Client: What surface does this antibody Fv cover on its target, an HTH hxlR-type domain-containing protein from Bacteroidota?

Target: MGKSNFKSEPGIERQLALQDALDILRGKWKILILRSLYLYGTMRFKDLLEASKNITPKVLSNELQQLELNLLITRTVNNTKPITVSYELTNHAIETLPVIKALIEFGLKHRKKIKDN

Starting design: VH: QVQLQQSGPRLVRPSQTLSLTCAISGDSLNRKRVAWSWIRQSPSRGLEWLGRTYYFADFTNDYAVSVKSRITVNPDTSRNQFTLQLNSVTPEDTALYYCAREALHSTSTDNLVIDYWGQGTLVTVSS VL: QSALTQPASVSGSPGQSITISCTGTSSDVDDNFLVNWYQQHPDKAPKVLLYENSKRASGVSSRFSGSKSGNTASLTISGLQAEDQADYHCSSASYDEGVVFGGGTKLTVL

Backbone model:
């Protein structure tokens, strides 16, 4: 009687998928940047710096690089004087909106729980 | 040009439900960076914000804690309108009710600005 | 523990300047206190004058200006005109109430 491999590895694949999502969205800035790009559309680096209060230019540059590498944003070098760089969401990034909404909703519940104690 | 047109009964009996409708023209209920709200005004309490609905992935509602147990704001994208339902009304709910649009005017803050108001509906709660 | 405090009334003569205060006194008001200002003529809906303490809405006269110091925002109307006679409301974000309004200030132009 041959060994059955009827069990797919959904637990392992789901654990890896969760780890991938955490790796892609980690840190406090990536989700805020994605939200800004959803709300305002295409933004230049200086617009994102202004919208992301207290972020440094170095941190913002690193976060944008990671989001681009993970196919969540597109970077465009504009033929302007001076040269500007713009960022916009990819279609793939739209899949992050339900995650962002869930984080906001939990954050609001948590803030209320702390305030009420 | 954004316009908000209100409709609904002007007299409601105590313990019943107050229902108002706001029709939107010149904008969309699910437009980014906006929310759609209900605000009321009375001589004794002034302006009171009641709640809002807005689209982010799906429709989300925020309600003032003071009315949260009694209020529902319902978006209807097919008619491009939203409704207020306020349950179990008392004479203290007598007020001039406005629907309104709240909008972000700046990328650096989440400060919402009430930039369009409906014409107002005076609702009297009386036996 | 209360929301936003405004004087109930202010008055001035044409051509003068007046100031209306709005003070946040509630723990529900964010320390990053941002105030919007609305003008309301009798029997009309309010309309926005200023947002984020000092930014003028489109079409609003430069006679309207705003500032903030600590938990107090101020609306200043210079060159007072008869048409400025109205109620003035401040508002701010509130964690529990979404948006909180001041009690309103009736401006009388003498």
């Amino acid at each position: 009687m041959g060994k059955s491999n009827f069990k797919s590895e959904p637990g392992i694949e789901r654990q890896l998928a969760l780890q991938d999502a955490l790796d892609i969205l980690r840190g406090k800035w990536k989700i805020l940047i994605l939200r800004s790009l959803y709300l305002y559309g295409t933004m230049r680096f200086k617009d994102l710096l202004e919208a992301s209060k207290n972020i440094t230019p170095k941190v913002l540059s690193n976060e944008l690089q990671q989001l681009e590498l993970n196919l969540l944003i597109t970077r465009t070098v504009n033929n302007t004087k001076p040269i500007t760089v713009s960022y916009e969401l990819t279609n793939h990034a739209i899949e992050t909106l339900p995650v962002i909404k869930a984080l906001i909703e939990f954050g609001l519940k948590h803030r209320k729980k702390i305030k009420d104690n | 040009q954004v316009q908000l047109q209100q409709s609904g009964p002007r007299l409601v009996r105590p313990s019943q439900t107050l229902s108002l409708t706001c029709a939107i023209s010149g904008d969309s209920l699910n437009r980014k960076r906006v929310a759609w709200s209900w605000i009321r005004q009375s001589p004794s309490r002034g302006l009171e914000w009641l709640g809002r609905t807005y689209y982010f992935a799906d429709f989300t509602n925020d309600y003032a804690v003071s009315v949260k147990s009694r209020i529902t704001v319902n978006p209807d994208t097919s008619r491009n309108q939203f409704t207020l339902q306020l349950n179990s009304v008392t004479p203290e709910d007598t007020a001039l009710y406005y629907c309104a649009r709240e909008a972000l005017h700046s990328t650096s803050t989440d400060n919402l600005v009430i930039d369009y108001w409906g014409q107002g509906t005076l609702v009297t709660v009386s036996s | 523990q209360s929301a936003l405090t405004q004087p109930a009334s202010v008055s001035g003569s044409p051509g003068q300047s007046i100031t209306i205060s709005c003070t946040g006194t509630s723990s529900d008001v964010d320390d990053n206190f941002l105030v919007n200002w609305y003008q309301q003529h009798p029997d009309k809906a309010p309309k926005v004058l200023l947002y984020e303490n000092s930014k003028r809405a489109s079409g609003v006269s430069s006679r309207f200006s705003g500032s903030k110091s600590g938990n107090t925002a101020s609306l200043t109307i210079s060159g007072l005109q008869a048409e400025d006679q109205a109620d003035y409301h401040c508002s701010s974000a509130s964690y529990d109430e979404g948006v909180v309004f001041g009690g309103g200030t009736k401006l009388t132009v003498l």

Consultant: A mostly helical one, with a patch around Tyr38, Leu39 and Tyr40 and a stretch from Leu97 to Lys115. All structures and binding effects here are computed, with no experimental measurements behind them. Binder residues carry VH or VL, numbered sequentially along each chain; the rest are the target's. Each variant is compared with the baseline, the best design so far.

Client: VH Ala57 touches Leu97 and Pro98, and VH Thr107 touches Tyr40. Tell me whether VH A57L/T107L affects binding.

Consultant: It seems to: predicted binding improves, and this becomes the baseline. VH Leu57 adds Lys101, while VH Leu107 adds Asp47, Glu50 and Ala51, though VH Phe56 and Thr60 lose some packing. The leucines probably cover more surface, but neither can take sole credit.

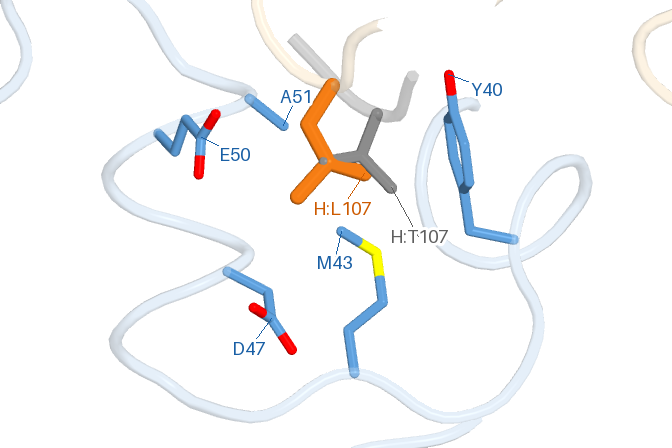
VH T107L near Tyr40, Asp47, Glu50 and Ala51, with the old side chain gray, the new orange and target residues blue. These views use one predicted model apiece and draw its polar contacts as dashes; only those that persist from model to model count as bonds in the text.

Client: VH Lys32 hydrogen-bonds to Tyr38's backbone and lies against Tyr38 and Leu39; VH Leu104 grazes Leu39 and Tyr40. Does VH K32I/L104F push affinity up or down?

Consultant: Far down, by prediction. No reliable binding position emerges. Isoleucine's side chain cannot make that hydrogen bond, but either substitution could be responsible.

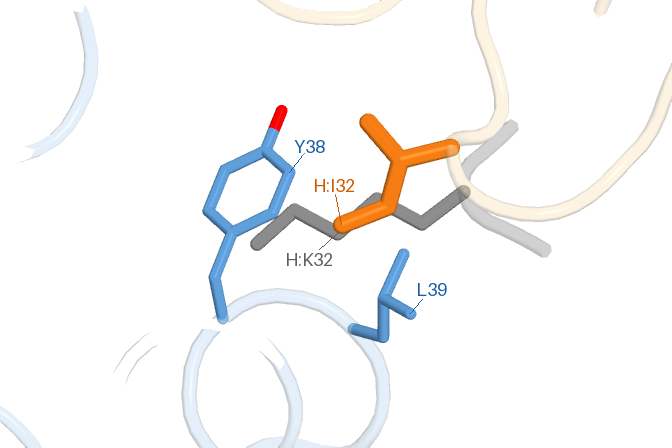
VH K32I laid onto the baseline pose, beside Tyr38 and Leu39.

Client: VH Arg33 hydrogen-bonds to Leu39's backbone and touches Leu39 and Tyr40. Is binding preserved, improved or reduced when it changes alongside that lysine, in VH K32I/R33V?

Consultant: Greatly reduced in the model, again with an uncertain placement. Removing both hydrogen-bond donors may unmoor this loop.

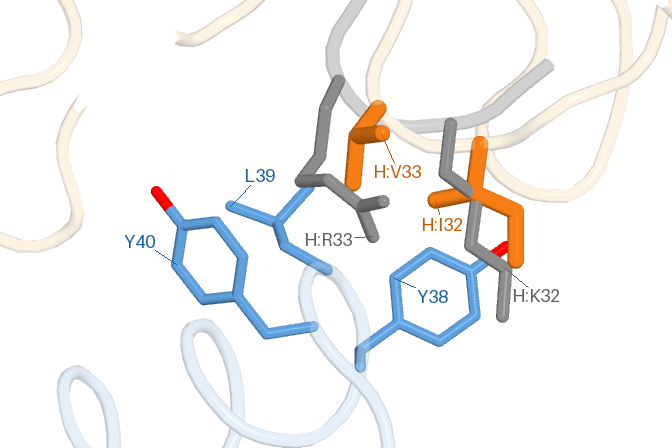
VH K32I/R33V beside Tyr38, Leu39 and Tyr40.

Client: VL Tyr95 rests against Lys115. Tighter or looser after VL Y95F?

Consultant: Tighter, as computed, so it joins the baseline. VL Phe95 touches Arg111 as well as Lys115, and VH Phe56 regains Leu97. Without its hydroxyl, the ring may sit better against the carbon stems of those basic residues.

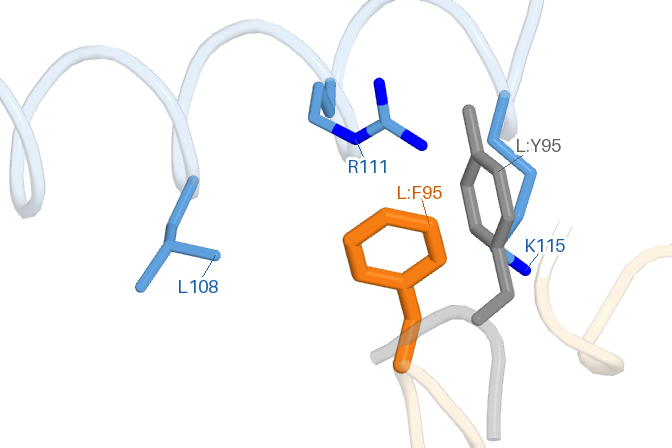
VL Y95F near Leu108, Arg111 and Lys115, with the old binder laid onto the new pose.

Client: What's VH K32F likely to do, replacing the lysine bonded to Tyr38?

Consultant: Likely diminish binding sharply, the predictions say. The ring touches Tyr38 without the hydrogen bond, and VH Phe56 loses its Leu97 contact and backbone bond to Lys101. Packing alone seems a poor replacement.

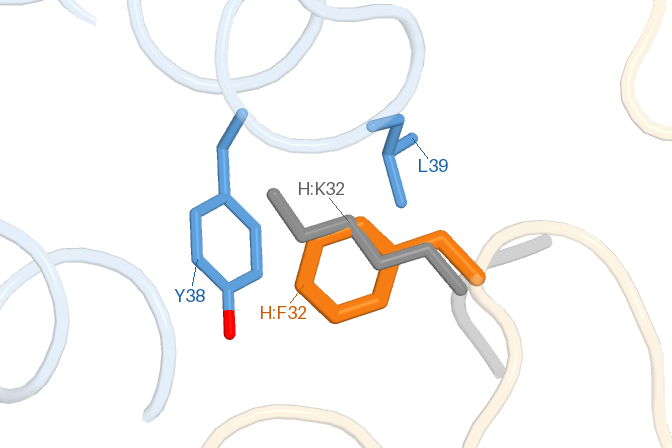
VH K32F beside Tyr38 and Leu39.

Client: VH Asp58 forms a salt bridge with Lys101. Tell me plainly whether VH D58H helps or harms.

Consultant: It harms predicted binding badly, leaving no dependable pose. Histidine lacks the negative charge that probably anchors this loop to the lysine.

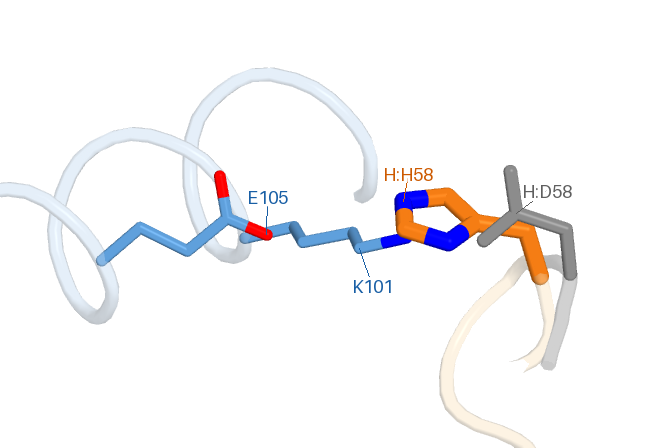
VH D58H laid onto the baseline pose, near Lys101 and Glu105.

Client: Tell me whether VH R33L, replacing the arginine on Leu39 and Tyr40, affects binding.

Consultant: It seems to: modelled binding weakens. Leucine touches both but loses the backbone bond. VH Asp110 also loses its salt bridge to Arg35, and VH Phe56 some contacts, so the cost may arise elsewhere.

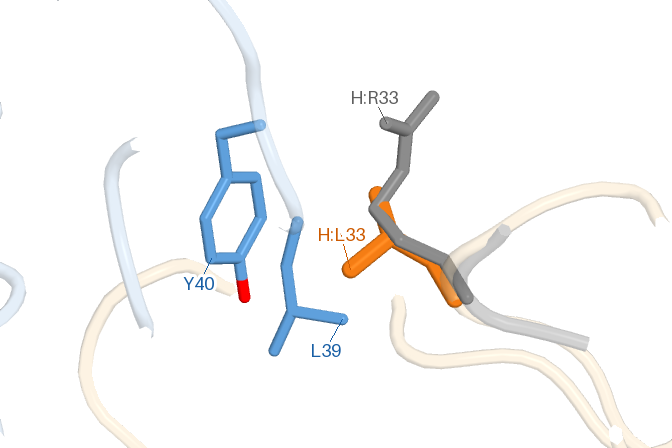
VH R33L beside Leu39 and Tyr40.

Client: I'd welcome your opinion on VH R33V, at that same arginine. Affinity up or down?

Consultant: Neither direction, as predicted, and the baseline stays. Valine keeps both neighbors without the hydrogen bond, while VH Leu57 gains a backbone bond to Tyr38, perhaps compensating. This points to VH K32I as the main liability in their earlier pairing.

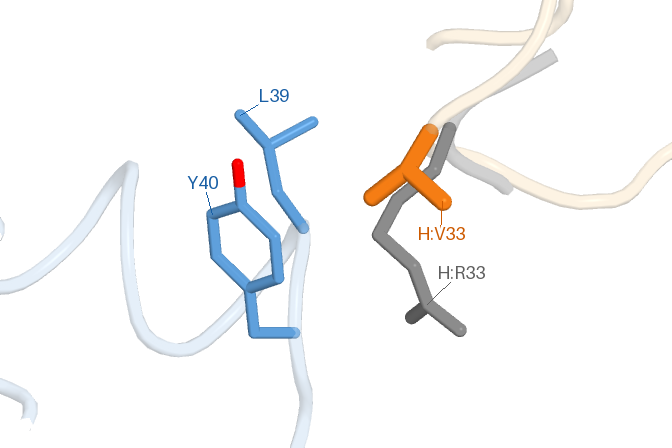
VH R33V beside Leu39 and Tyr40.

Client: VL Ser27 has no consistent target contact. Is binding preserved, improved or reduced following VL S27K?

Consultant: Preserved in the model, so it isn't adopted. VL Lys27 hydrogen-bonds to Lys115 through its own backbone, which serine can also do.

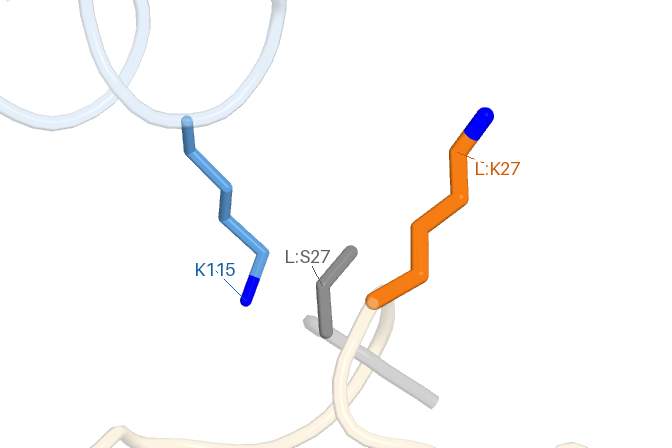
VL S27K near Lys115.

Client: Back to the arginine bonded to Leu39: tighter or looser after VH R33N?

Consultant: Neither, really, by prediction; the baseline holds. Asparagine keeps only Tyr40, and VH Lys32 loses its Tyr38 bond. New backbone bonds, from VH Leu57 to Tyr38 and VL Ser27 to Lys115, may offset that.

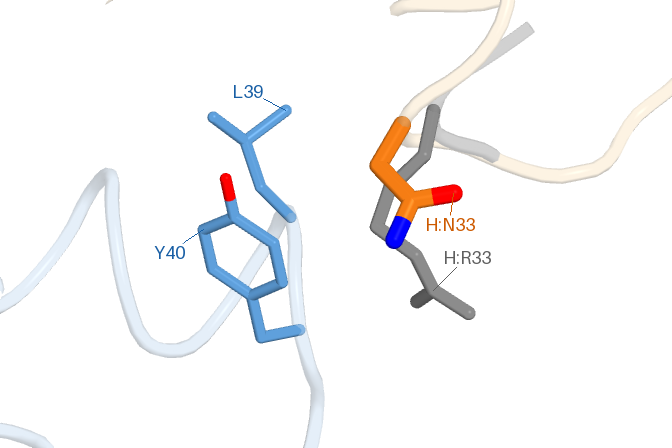
VH R33N beside Leu39 and Tyr40.

Client: VH Ser108 just brushes Glu50 and Ala51. What's VH S108Y likely to do?

Consultant: Likely diminish binding, as computed. Tyrosine does settle against Glu50, so the contacts don't explain the decline.

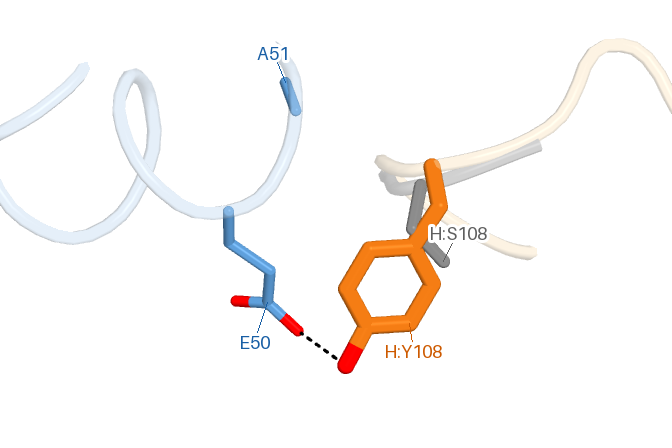
VH S108Y near Glu50 and Ala51.

Client: VH Phe59 makes no lasting contact, while VH Leu107 covers Tyr40, Asp47, Glu50 and Ala51. Plainly, does VH F59L/L107I help or harm?

Consultant: It harms predicted binding. VH Ile107 keeps those partners and adds Met43, VH Leu59 stays unengaged, and VH Phe56 loses Leu97. Altered loop shape is possible, but the substitutions' effects can't be separated.

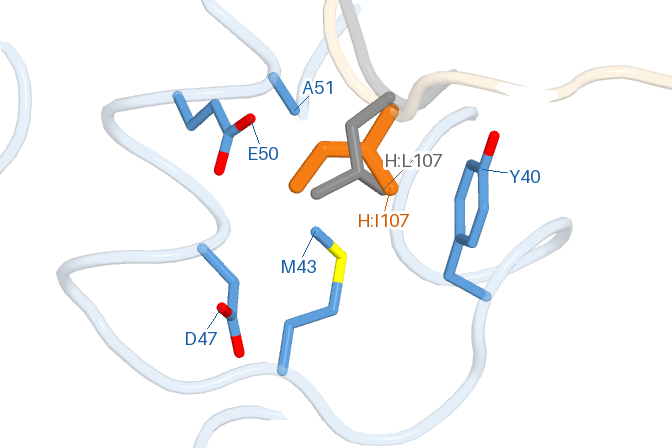
VH L107I among Tyr40, Met43, Asp47, Glu50 and Ala51.

Client: VH Tyr55 only skims Tyr38. Tell me whether VH Y55N affects binding.

Consultant: It seems to: computed binding weakens. Asparagine finds no regular partner, and VH Phe56 slips off Leu97. The tyrosine ring may support its own loop.

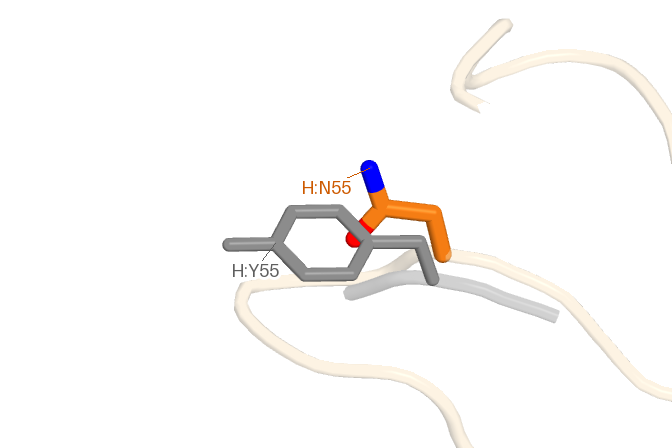
VH Y55N, with no target residue close enough to draw.

Client: Does VH L107G, removing the leucine spanning Tyr40, Asp47, Glu50 and Ala51, push affinity up or down?

Consultant: Down, in the prediction. Glycine scarcely reaches Tyr40 and Ala51, suggesting that this patch needs a side chain to cover it.

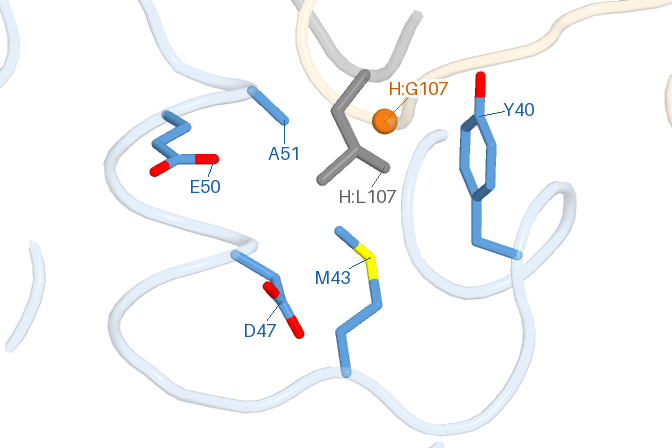
VH L107G among Tyr40, Met43, Asp47, Glu50 and Ala51.

Client: Is binding preserved, improved or reduced following VH R33M, at the arginine against Leu39 and Tyr40?

Consultant: Greatly reduced, as modelled. Methionine touches both without the hydrogen bond, and VH Phe56 loses its backbone bond to Lys101. That also happens with leucine here, but not valine or asparagine, so it may matter more than the arginine's own bond.

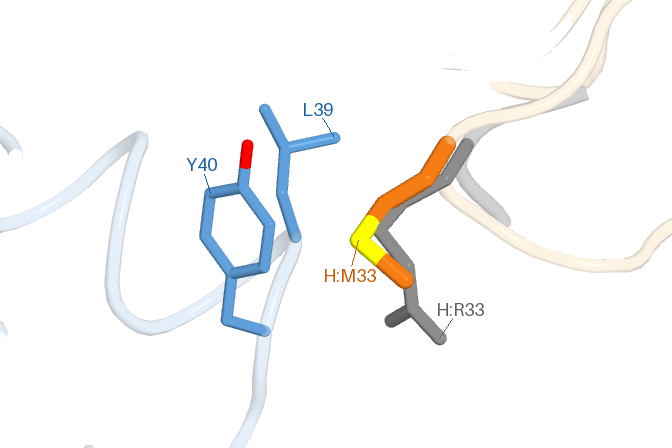
VH R33M beside Leu39 and Tyr40.

Client: VL Ala93 has no stable contact with the target. Tighter or looser after VL A93N?

Consultant: Tighter, by prediction, and it enters the baseline. VL Asn93 is also unengaged, but VL Asp96 now lies against Lys112 and Lys115. The asparagine may position the loop so that this acid meets the lysines.

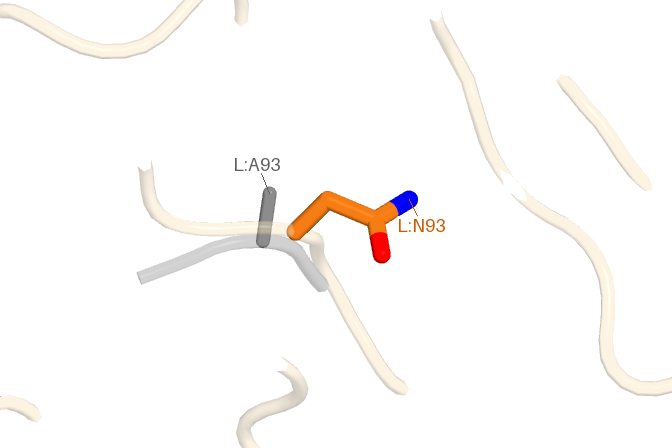
VL A93N, with no target residue within drawing range.

Client: VH Arg31 likewise lacks a steady partner. What's VH R31A likely to do?

Consultant: Likely enhance binding, the model says, so it is kept. Alanine has no steady partner either, so contacts don't explain the gain. Shedding positive charge may help against a basic target.

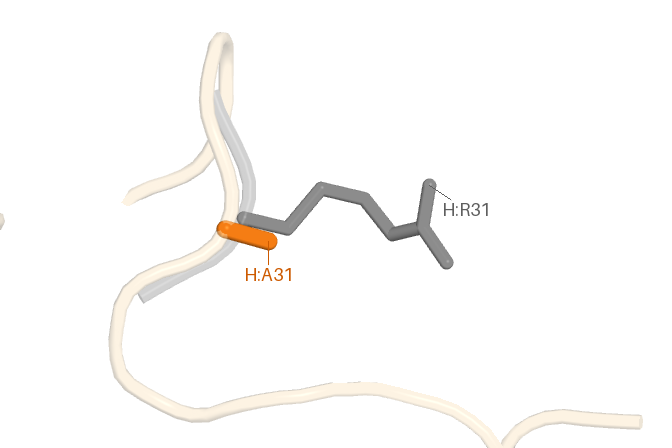
VH R31A, with no target residue near enough to show.

Client: Which design comes out best overall?

Consultant: The one carrying VH R31A/A57L/T107L and VL A93N/Y95F. It is predicted to bind far better than the start, with a confidently modelled interface.

Final design: VH: QVQLQQSGPRLVRPSQTLSLTCAISGDSLNAKRVAWSWIRQSPSRGLEWLGRTYYFLDFTNDYAVSVKSRITVNPDTSRNQFTLQLNSVTPEDTALYYCAREALHSLSTDNLVIDYWGQGTLVTVSS VL: QSALTQPASVSGSPGQSITISCTGTSSDVDDNFLVNWYQQHPDKAPKVLLYENSKRASGVSSRFSGSKSGNTASLTISGLQAEDQADYHCSSNSFDEGVVFGGGTKLTVL

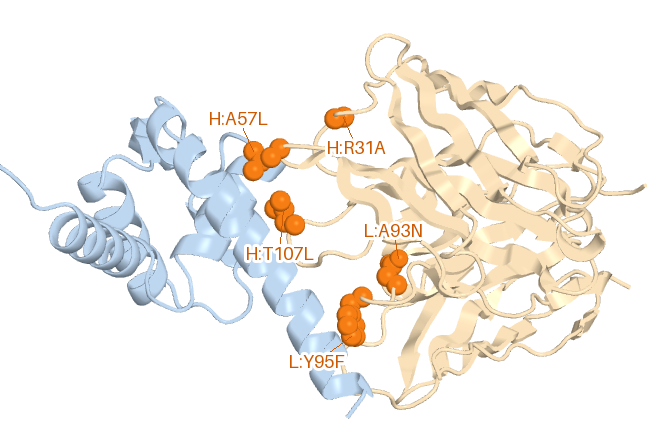
The final complex, with the target pale blue, the binder pale orange and the substituted side chains as orange spheres.

Client: So what does this target want from a binder?

Consultant: The predictions favor hydrophobic packing flanked by acids. VH Phe56 and Leu57 cover the surface around Leu97 and Lys101, VH Leu107 spans the patch between Tyr40 and Ala51, and VL Phe95 lies along Leu108, Arg111, Lys112 and Lys115. Salt bridges join VH Asp58 to Lys101, VH Asp110 to Arg35, and VL Asp96 to Lys112 and Lys115. VH Lys32 and Arg33 donate hydrogen bonds to the target's backbone, though valine or asparagine can replace the arginine. With little or no direct contact, VH Ala31, VH Tyr55 and VL Asn93 are also favored.

The predictions argue against hydrophobic replacements for VH Lys32, leucine or methionine at VH 33, losing the acid at VH 58, glycine at VH 107 and tyrosine at VH 108.